Researcher: The binder covers a largely hydrophobic patch of helices, edged with arginines, on the Urb2/Npa2 C-terminal domain-containing protein of Orbilia oligospora, a nucleolar 27S pre-rRNA processing protein.

The target sequence is: MASTDQIFIPTCGIMASILSGQRFRIKNRHGLVTATLEALMNLLFIPRVTGRKKSDTEIHPPWLANAKSWTVTKEAAVSYCRLLTMLCDPSTSSVRMNRKSDNLSSATVAARKAVEPHVPGILKRYINLNLSHHLTSDVRAALTPGLYAMFDVMQESTLRSLNMSLDNPGRVVFKALYEDWNKFGKWAD

The starting design, a 67-residue minibinder, is: MKLSKEEKKALRANMKLVRELYKKAKAKLVSLLTNDGDFRRFIKRQIRYLDSLARRYFKANNAALRA

Co-folded model of the target and the binder:
């Protein structure tokens, strides 16, 4: 089976390298990083049979609708999930490039605060794609730790604001994700 | 390796997807370039890596289409 994994997975690895060792160099440029993560997320969802509609071309490029053999692998989803967790839960190594600054705990808190404003957009895209596209059970399960990491980094007011920004179908999906995280994700240490 | 007509058609479609992904990924890396020499060298190294992966993918699959 032909696969996009040969470019997708290394692209995830490159982004992971930036987040793990170069995070201080993307200071004030998190929007470019999160836009890249949103573009990669699109490729994890399968266009519907009616994916020839104009609204689908706004999410996926027009040539994607002609790829009858296009498949999404669990390995690609795992690679992408690692990106989400690295973005939302910066390791001490990714913030240690500023060793002459405050203690590691303070640097970690600052890194999370810098990321939080950009996370709602990523989660909103996930919700909207769930409404308009197909996500296989294997890929959905592989992404769950990354979804929990996104919920973990957002303050309650941010979560409330995100929920208010969604339409009714989007709020139903958000509620299900929030309840799952609240029941299982907060205790998954 | 010898591919059926249906397999060759599917391979051509997949190569188109990979080409577009490669173009988008490279464009995103270019957009991250700064005046910082160390970071610029790091990003250029990642682009060369991505280019080599794409080259290998297309070389192998073009050979499969011609067989």
């Amino acid at each position: 089976m032909a696969s996009t994994d040969q470019i997708f997975i290394p692209t995830c690895g490159i982004m992971a390298s930036i987040l793990s060792g170069q995070r201080f160099r993307i200071k004030n440029r998190h929007g470019l990083v999160t836009a890249t993560l949103e573009a990669l997320m699109n490729l994890l969802f399968i266009p519907r049979v009616t994916g020839r509609k104009k609204s689908d071309t706004e999410i996926h490029p027009p040539w994607l609708a002609n790829a009858k053999s296009w498949t999404v692998t669990k390995e690609a989803a795992v690679s992408y999930c690692r990106l989400l967790t690295m973005l939302c839960d910066p390791s001490t190594s990714s913030v240690r490039m500023n060793r002459k600054s405050d203690n590691l705990s303070s640097a970690t808190v600052a890194a999370r605060k810098a990321v939080e404003p950009h996370v709602p957009g990523i989660l909103k895209r996930y919700i909207n794609l769930n409404l308009s596209h197909h996500l296989t059970s294997d890929v959905r399960a592989a992404l769950t730790p990354g979804l929990y990491a996104m919920f973990d980094v957002m303050q309650e007011s941010t979560l409330r604001s995100l929920n208010m920004s969604l339409d009714n179908p989007g709020r139903v999906v958000f509620k299900a994700l929030y309840e799952d995280w609240n029941k299982f994700g907060k205790w998954a240490d | 390796m010898k591919l059926s007509k249906e397999e060759k058609k599917a391979l051509r479609a997949n190569m188109k997807l990979v080409r577009e992904l490669y173009k988008k990924a490279k464009a995103k890396l270019v957009s991250l370039l700064t005046n910082d020499g160390d970071f610029r060298r790091f990003i250029k190294r990642q682009i060369r890596y991505l280019d080599s992966l794409a080259r290998r993918y297309f070389k192998a699959n073009n050979a499969a289409l011609r067989a």

Modeller: Every structure and outcome here is a computational prediction, and none comes from an assay. Each mutant is compared with the parent, the best design up to that point.

Researcher: The binder's loop residue Asp36 forms a salt bridge with target Arg25. Does tryptophan in place of Asp36 make the binder less effective?

Modeller: Yes, it is predicted to be much less effective. The ring lies against target Ile26 and Arg29, but the salt bridge goes, as do the backbone hydrogen bonds from binder Ser31 and Leu32 to Arg29. Bulk seems a poor substitute for negative charge at this basic edge.

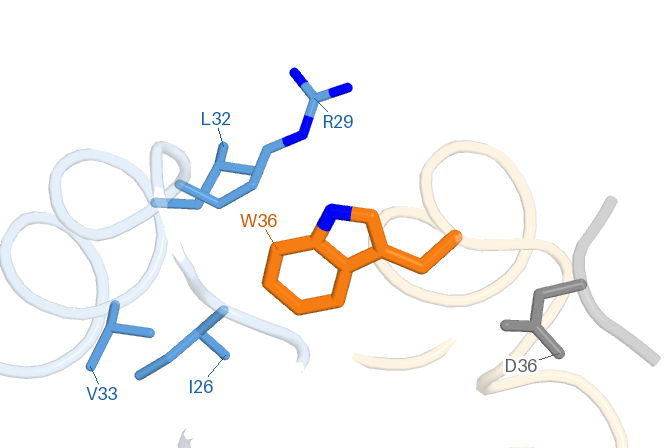
Tryptophan in place of Asp36 near target Ile26 and Arg29, with the old binder laid onto the new pose; in close-ups the old side chain is gray, the new one orange and target residues blue. These views use one predicted model apiece and draw its polar contacts as dashes; the description keeps to bonds found in a majority of the models.

Researcher: In the binder's second helix, Phe39 rests on target Gln22 and Arg25. Is leucine in place of Phe39 enhancing, neutral or detrimental?

Modeller: Strongly detrimental to predicted affinity. Leucine reaches the same partners, and binder Asp38 even gains a salt bridge to Arg25. Perhaps a flat ring covers these long polar side chains better than a branched group can.

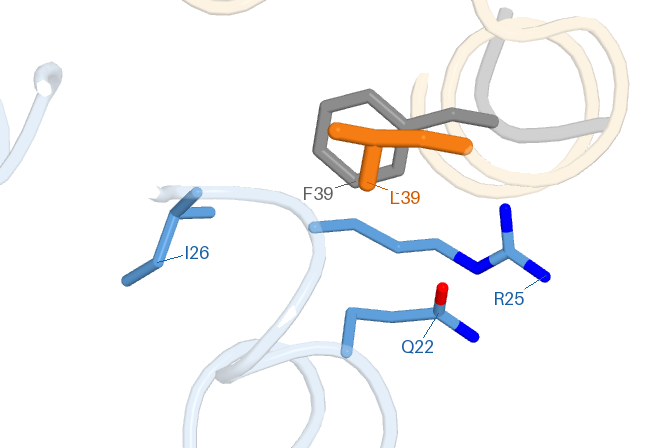
Leucine in place of Phe39, with target Gln22, Arg25 and Ile26.

Researcher: Thr34, in the binder's loop, leans on target Arg29. With tyrosine in place of Thr34, does binding drop?

Modeller: No, modelled binding holds steady. Tyrosine keeps Arg29, lies along target Arg25 and hydrogen-bonds to its backbone. Binder Ala25 loses target Thr11, which may offset the gain.

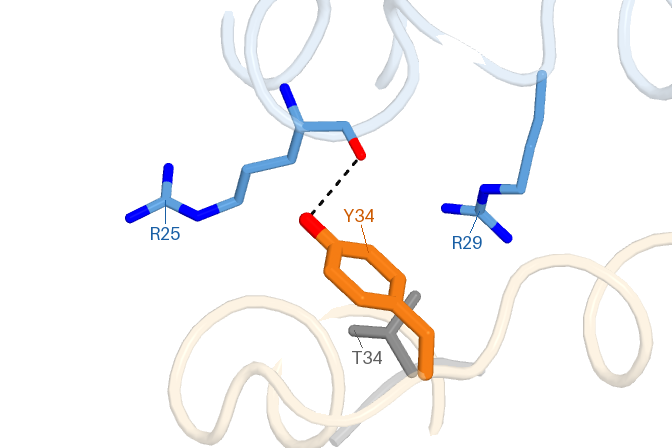
Tyrosine in place of Thr34, with target Arg25 and Arg29.

Researcher: Binder Leu32 ends the first helix, touching the target's own Leu32 and making that backbone bond to Arg29. True or false: valine in place of Leu32 would favor binding.

Modeller: False; it is predicted to disfavor binding. Valine keeps those interactions, so they don't explain the decline. Its shorter, beta-branched side chain may fill the space less well or suit the helix less.

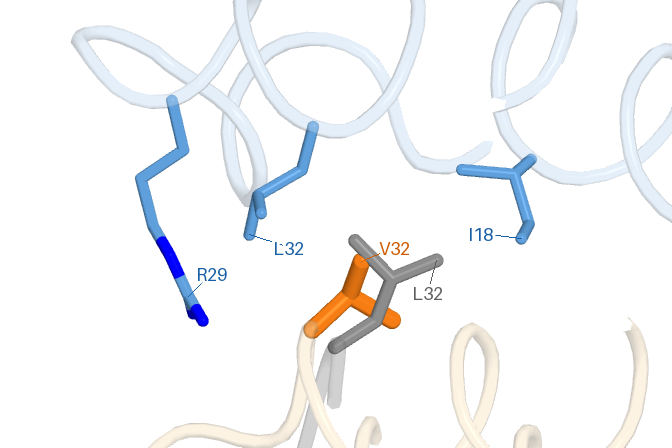
Valine in place of binder Leu32, with target Ile18, Arg29 and Leu32.

Researcher: Phe42, in the binder's second helix, covers target Ser17, Ile18 and Gln22. With methionine in place of Phe42, should we expect improvement?

Modeller: No, expect a decline. Methionine keeps Ile18 and Gln22 but loses Ser17, suggesting that a narrow, flexible chain cannot cover what the ring does.

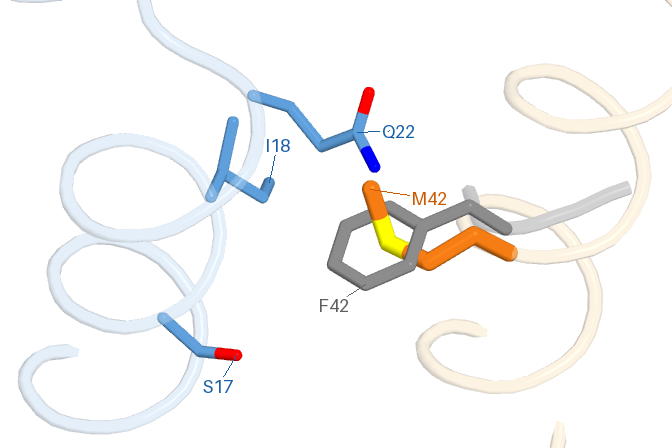
Methionine in place of Phe42, with target Ser17, Ile18 and Gln22.

Researcher: Back to the ring on target Gln22 and Arg25: is binding impaired by isoleucine in place of Phe39?

Modeller: Yes, severely, in the prediction. No reliable bound arrangement emerges, so its contacts cannot be interpreted. Taken with leucine, this suggests that hydrophobicity alone is not enough here.

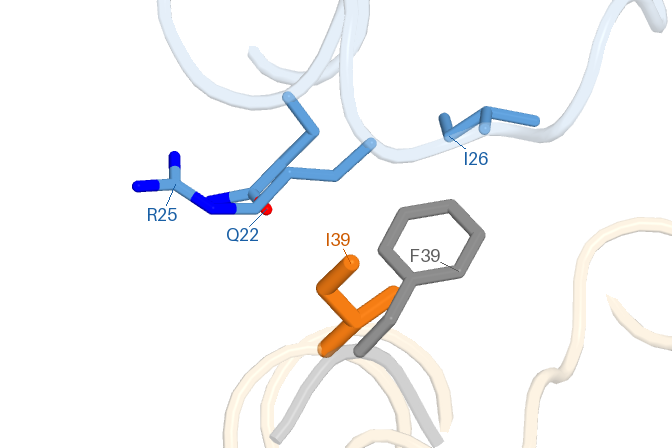
Isoleucine in place of Phe39, with target Gln22, Arg25 and Ile26.

Researcher: Neighboring Asp38 only grazes target Arg25. Does glutamate in place of Asp38 make the binder less effective?

Modeller: No, it is predicted to be about equally effective. The longer side chain forms a salt bridge with Arg25, but that arginine already pairs with binder Asp36, so another acid may add little.

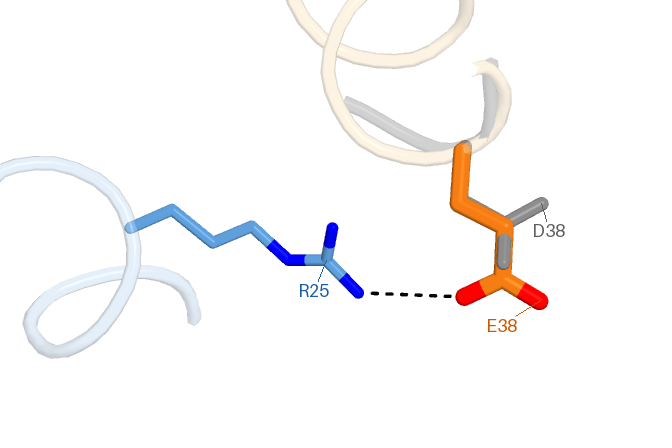
Glutamate in place of Asp38, with target Arg25.

Researcher: Tyr22, in the binder's first helix, brushes target Ile7. How would you classify phenylalanine in place of Tyr22?

Modeller: As highly detrimental to computed affinity. Phenylalanine brushes Ile7 just as lightly, so the contacts offer no explanation. The hydroxyl might matter within the binder itself.

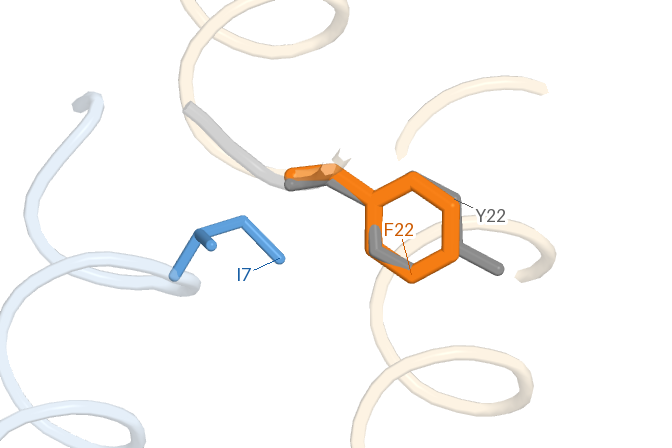
Phenylalanine in place of Tyr22, with target Ile7.

Researcher: Lys24, on the same helix, has no lasting contact with the target. With alanine in place of Lys24, does binding drop?

Modeller: No, predicted binding climbs, and this mutant becomes the parent. Alanine hardly meets target Trp63, but binder Leu21 gains target Thr4, Tyr22 settles on target Ile7, and binder Leu32 reaches target Met15. Leu21 gives up target Leu43, and Leu32 its backbone bond to Arg29. Removing a long, charged side chain probably lets the helix seat better.

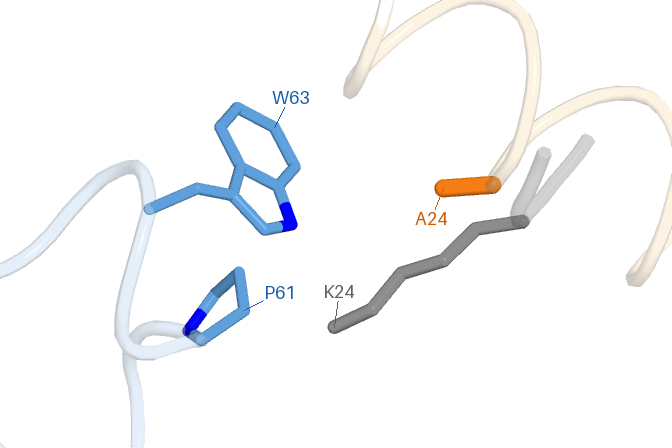
Alanine in place of Lys24, with target Pro61 and Trp63.

Researcher: In this parent, Phe42 still covers target Ser17, Ile18 and Gln22. True or false: glutamate in place of Phe42 would favor binding.

Modeller: False; the model has it disfavoring binding. Glutamate loses Ile18 and only skims the others. As with methionine, the likely cost is lost coverage, here with a charge brought near a nonpolar residue.

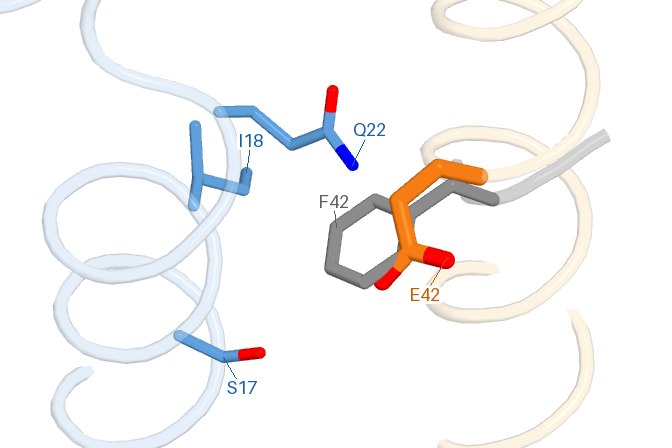
Glutamate in place of Phe42, with target Ser17, Ile18 and Gln22.

Researcher: Leu17, in the binder's first helix, sits against target Trp70. Should tyrosine in place of Leu17 improve the binder?

Modeller: No, a decline is expected. Tyrosine keeps Trp70 and adds target Leu43, Trp63 and Leu64, but binder Val18, Leu21 and Tyr22 lose target Ser3, Thr4 and Ile7, respectively. The ring may gain its contacts by displacing the rest of the helix.

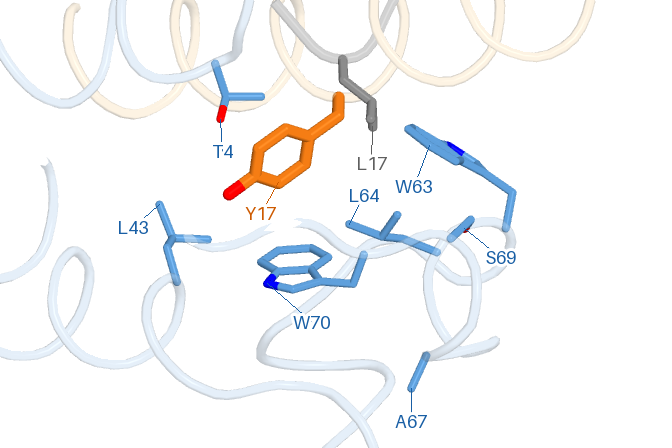
Tyrosine in place of Leu17, with target Leu43, Trp63, Leu64 and Trp70.

Researcher: A turn further along, Leu21 nestles among target Thr4, Ile7, Phe8 and Trp63. Is binding impaired by isoleucine in place of Leu21?

Modeller: Yes, predicted binding is impaired. Isoleucine keeps Ile7 and finds target Leu43, but loses Thr4, Phe8 and Trp63. The two side chains are the same size, so branching nearer the backbone probably spoils the fit.

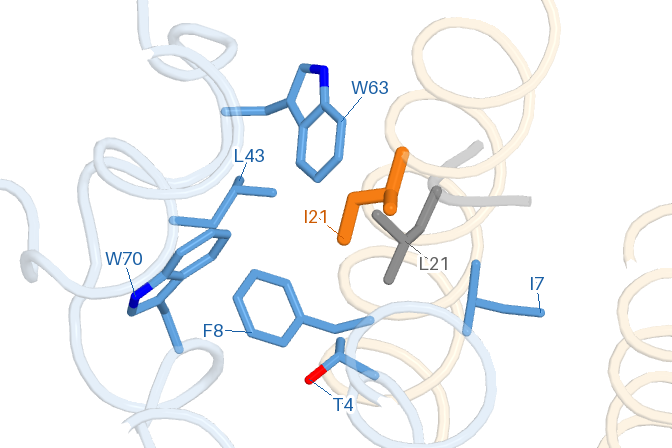
Isoleucine in place of Leu21, with target Thr4, Ile7, Phe8, Leu43 and Trp63.

Researcher: Gln46, in the binder's second helix, lies on target Ile14. Does methionine in place of Gln46 make the binder less effective?

Modeller: No, it is modelled as about equally effective. Methionine lies on Ile14 too, so reach may count for more than polarity here.

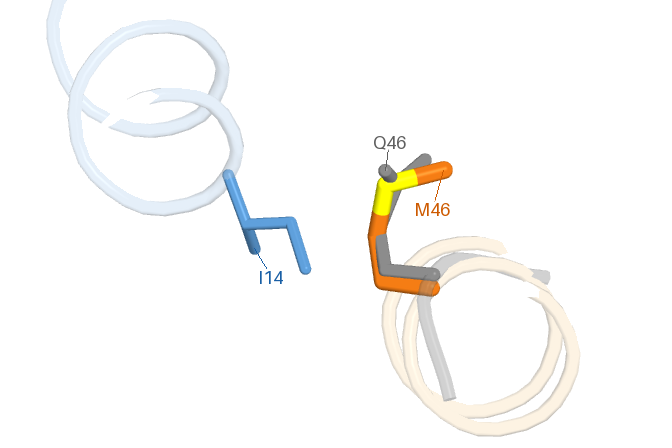
Methionine in place of Gln46, with target Ile14.

Researcher: On that helix, Leu50 contacts target Ile7. Is glutamine in place of Leu50 enhancing, neutral or detrimental?

Modeller: Very detrimental to predicted affinity. Glutamine hydrogen-bonds to target Thr11 and meets Ile14, but leaves Ile7. One likely reading is that the bond cannot repay putting a polar amide in a greasy spot.

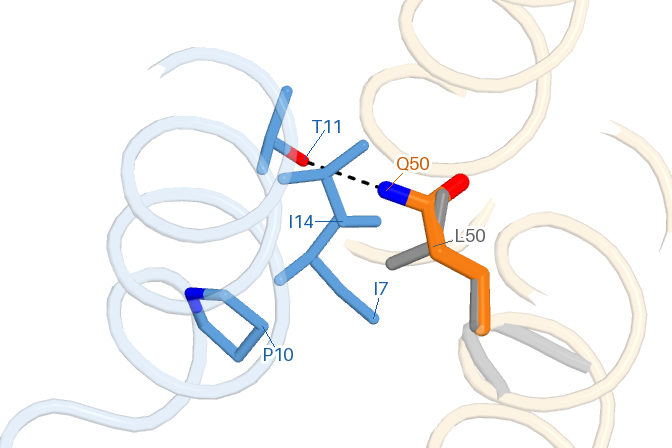
Glutamine in place of Leu50, with target Ile7, Thr11 and Ile14.

Researcher: Return to the leucine against target Trp70. With lysine in place of Leu17, does binding drop?

Modeller: No, computed binding holds steady, though the binder shifts. Lysine lies along target Asn42 and Leu43 and hydrogen-bonds to the backbone of target Asn42 and Phe45, while binder Glu7 and Leu11 take over Trp70. A flexible chain seems easier to accommodate than tyrosine's ring.

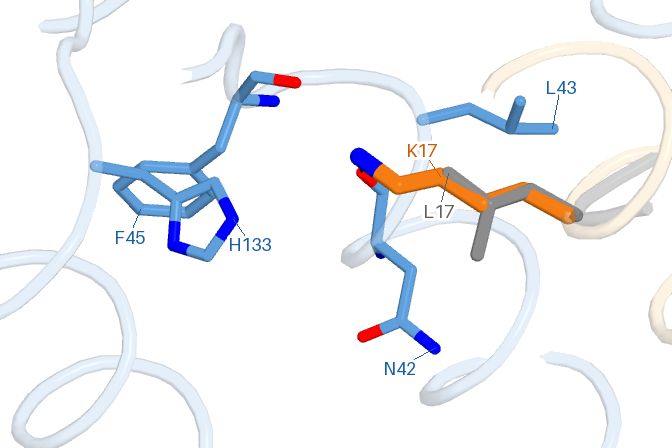
Lysine in place of Leu17, with target Asn42, Leu43 and Phe45, and the old binder laid onto the new pose.

Researcher: Consider again the leucine on target Ile7. True or false: tryptophan in place of Leu50 would favor binding.

Modeller: False; it is predicted to disfavor binding heavily. Tryptophan keeps Ile7 and adds target Ile14, but binder Leu21 loses target Phe8 and binder Ala25 loses target Thr11. Together with glutamine, this suggests the site needs both nonpolar character and modest size.

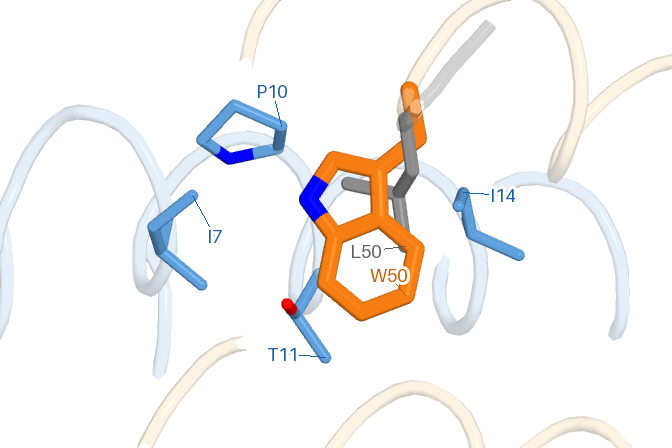
Tryptophan in place of Leu50, with target Ile7, Thr11 and Ile14.

Researcher: Further along, binder Leu53 rests on target Pro10. Should phenylalanine in place of Leu53 bring an improvement?

Modeller: No, expect no meaningful change. The ring rests on Pro10 as well, so there seems to be room for extra bulk but little reward.

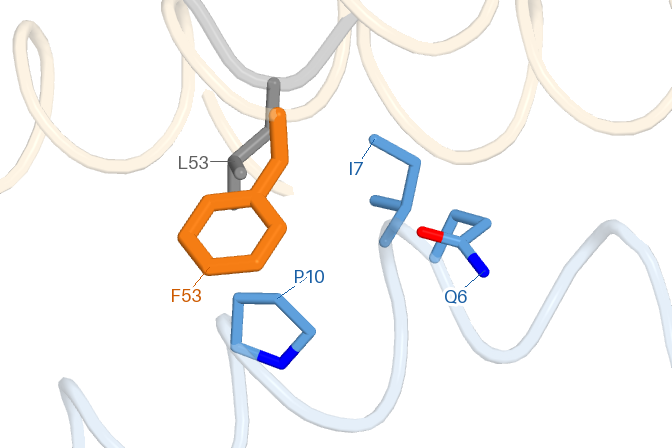
Phenylalanine in place of Leu53, with target Gln6, Ile7 and Pro10.

Researcher: Lys28, in the binder's first helix, lies against target Thr36. Is binding impaired by phenylalanine in place of Lys28?

Modeller: Not at all; predicted binding is enhanced, and the change is kept. The ring sits among target Met15, Ile18, Ile26, Leu32 and Val33, a hydrophobic pocket that probably suits it far better than a charged group. The binder also shifts, with its Ala10 reaching target Trp63 and its Leu11 replacing Leu17 on target Trp70, so the gain may extend beyond the pocket.

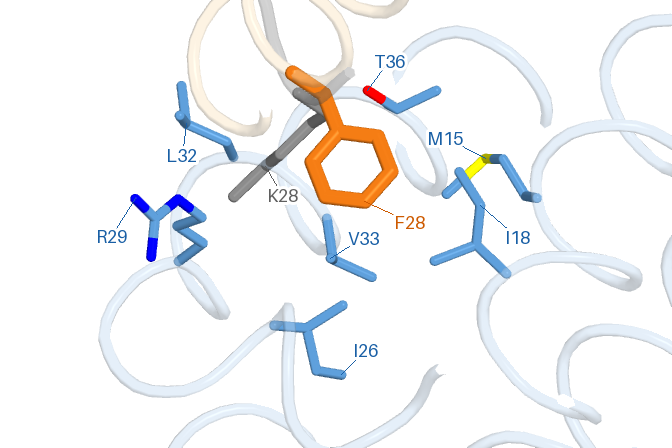
Phenylalanine in place of Lys28, with target Met15, Ile18, Ile26, Leu32 and Val33, and the old binder laid onto the new pose.

Researcher: Which design comes out best overall?

Modeller: The one with alanine in place of Lys24 and phenylalanine in place of Lys28. It is predicted to bind far better than the start, with a confidently modelled interface.

Its sequence is: MKLSKEEKKALRANMKLVRELYKAAKAFLVSLLTNDGDFRRFIKRQIRYLDSLARRYFKANNAALRA

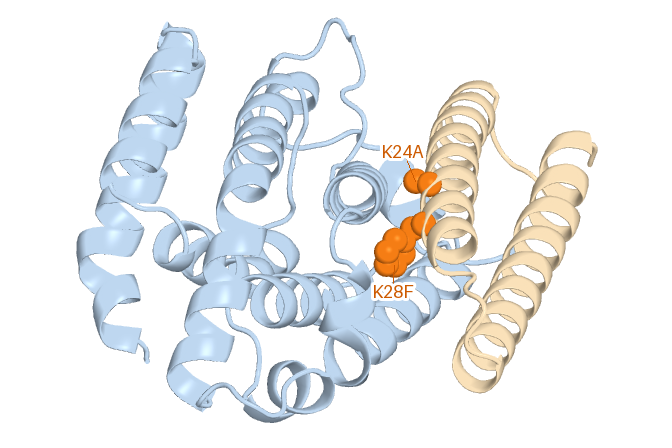
The whole final complex, with the target pale blue, the binder pale orange and the side chains that differ from the start as orange spheres.

Researcher: So what does this target want from a binder?

Modeller: The predictions favor an aromatic ring at binder position 28 to fill the hydrophobic pocket, and a small residue at 24, where alanine ends up against target Thr36. They favor Phe39 over target Gln22 and Arg25, Asp36 paired with Arg25, and leucines at binder positions 21, 32 and 50. Binder Phe42 and Tyr22 also look worth keeping, though they were varied before the last shift and show no clear target contact after it. Binder positions 34, 38, 46 and 53 tolerate the changes tried.

The predictions argue against trading the binder's phenylalanines for non-aromatic side chains or its leucines for beta-branched ones, against large rings at 17, 36 or 50, and against polar groups at 42 or 50. An added contact or hydrogen bond is not, by itself, a sign of better predicted binding.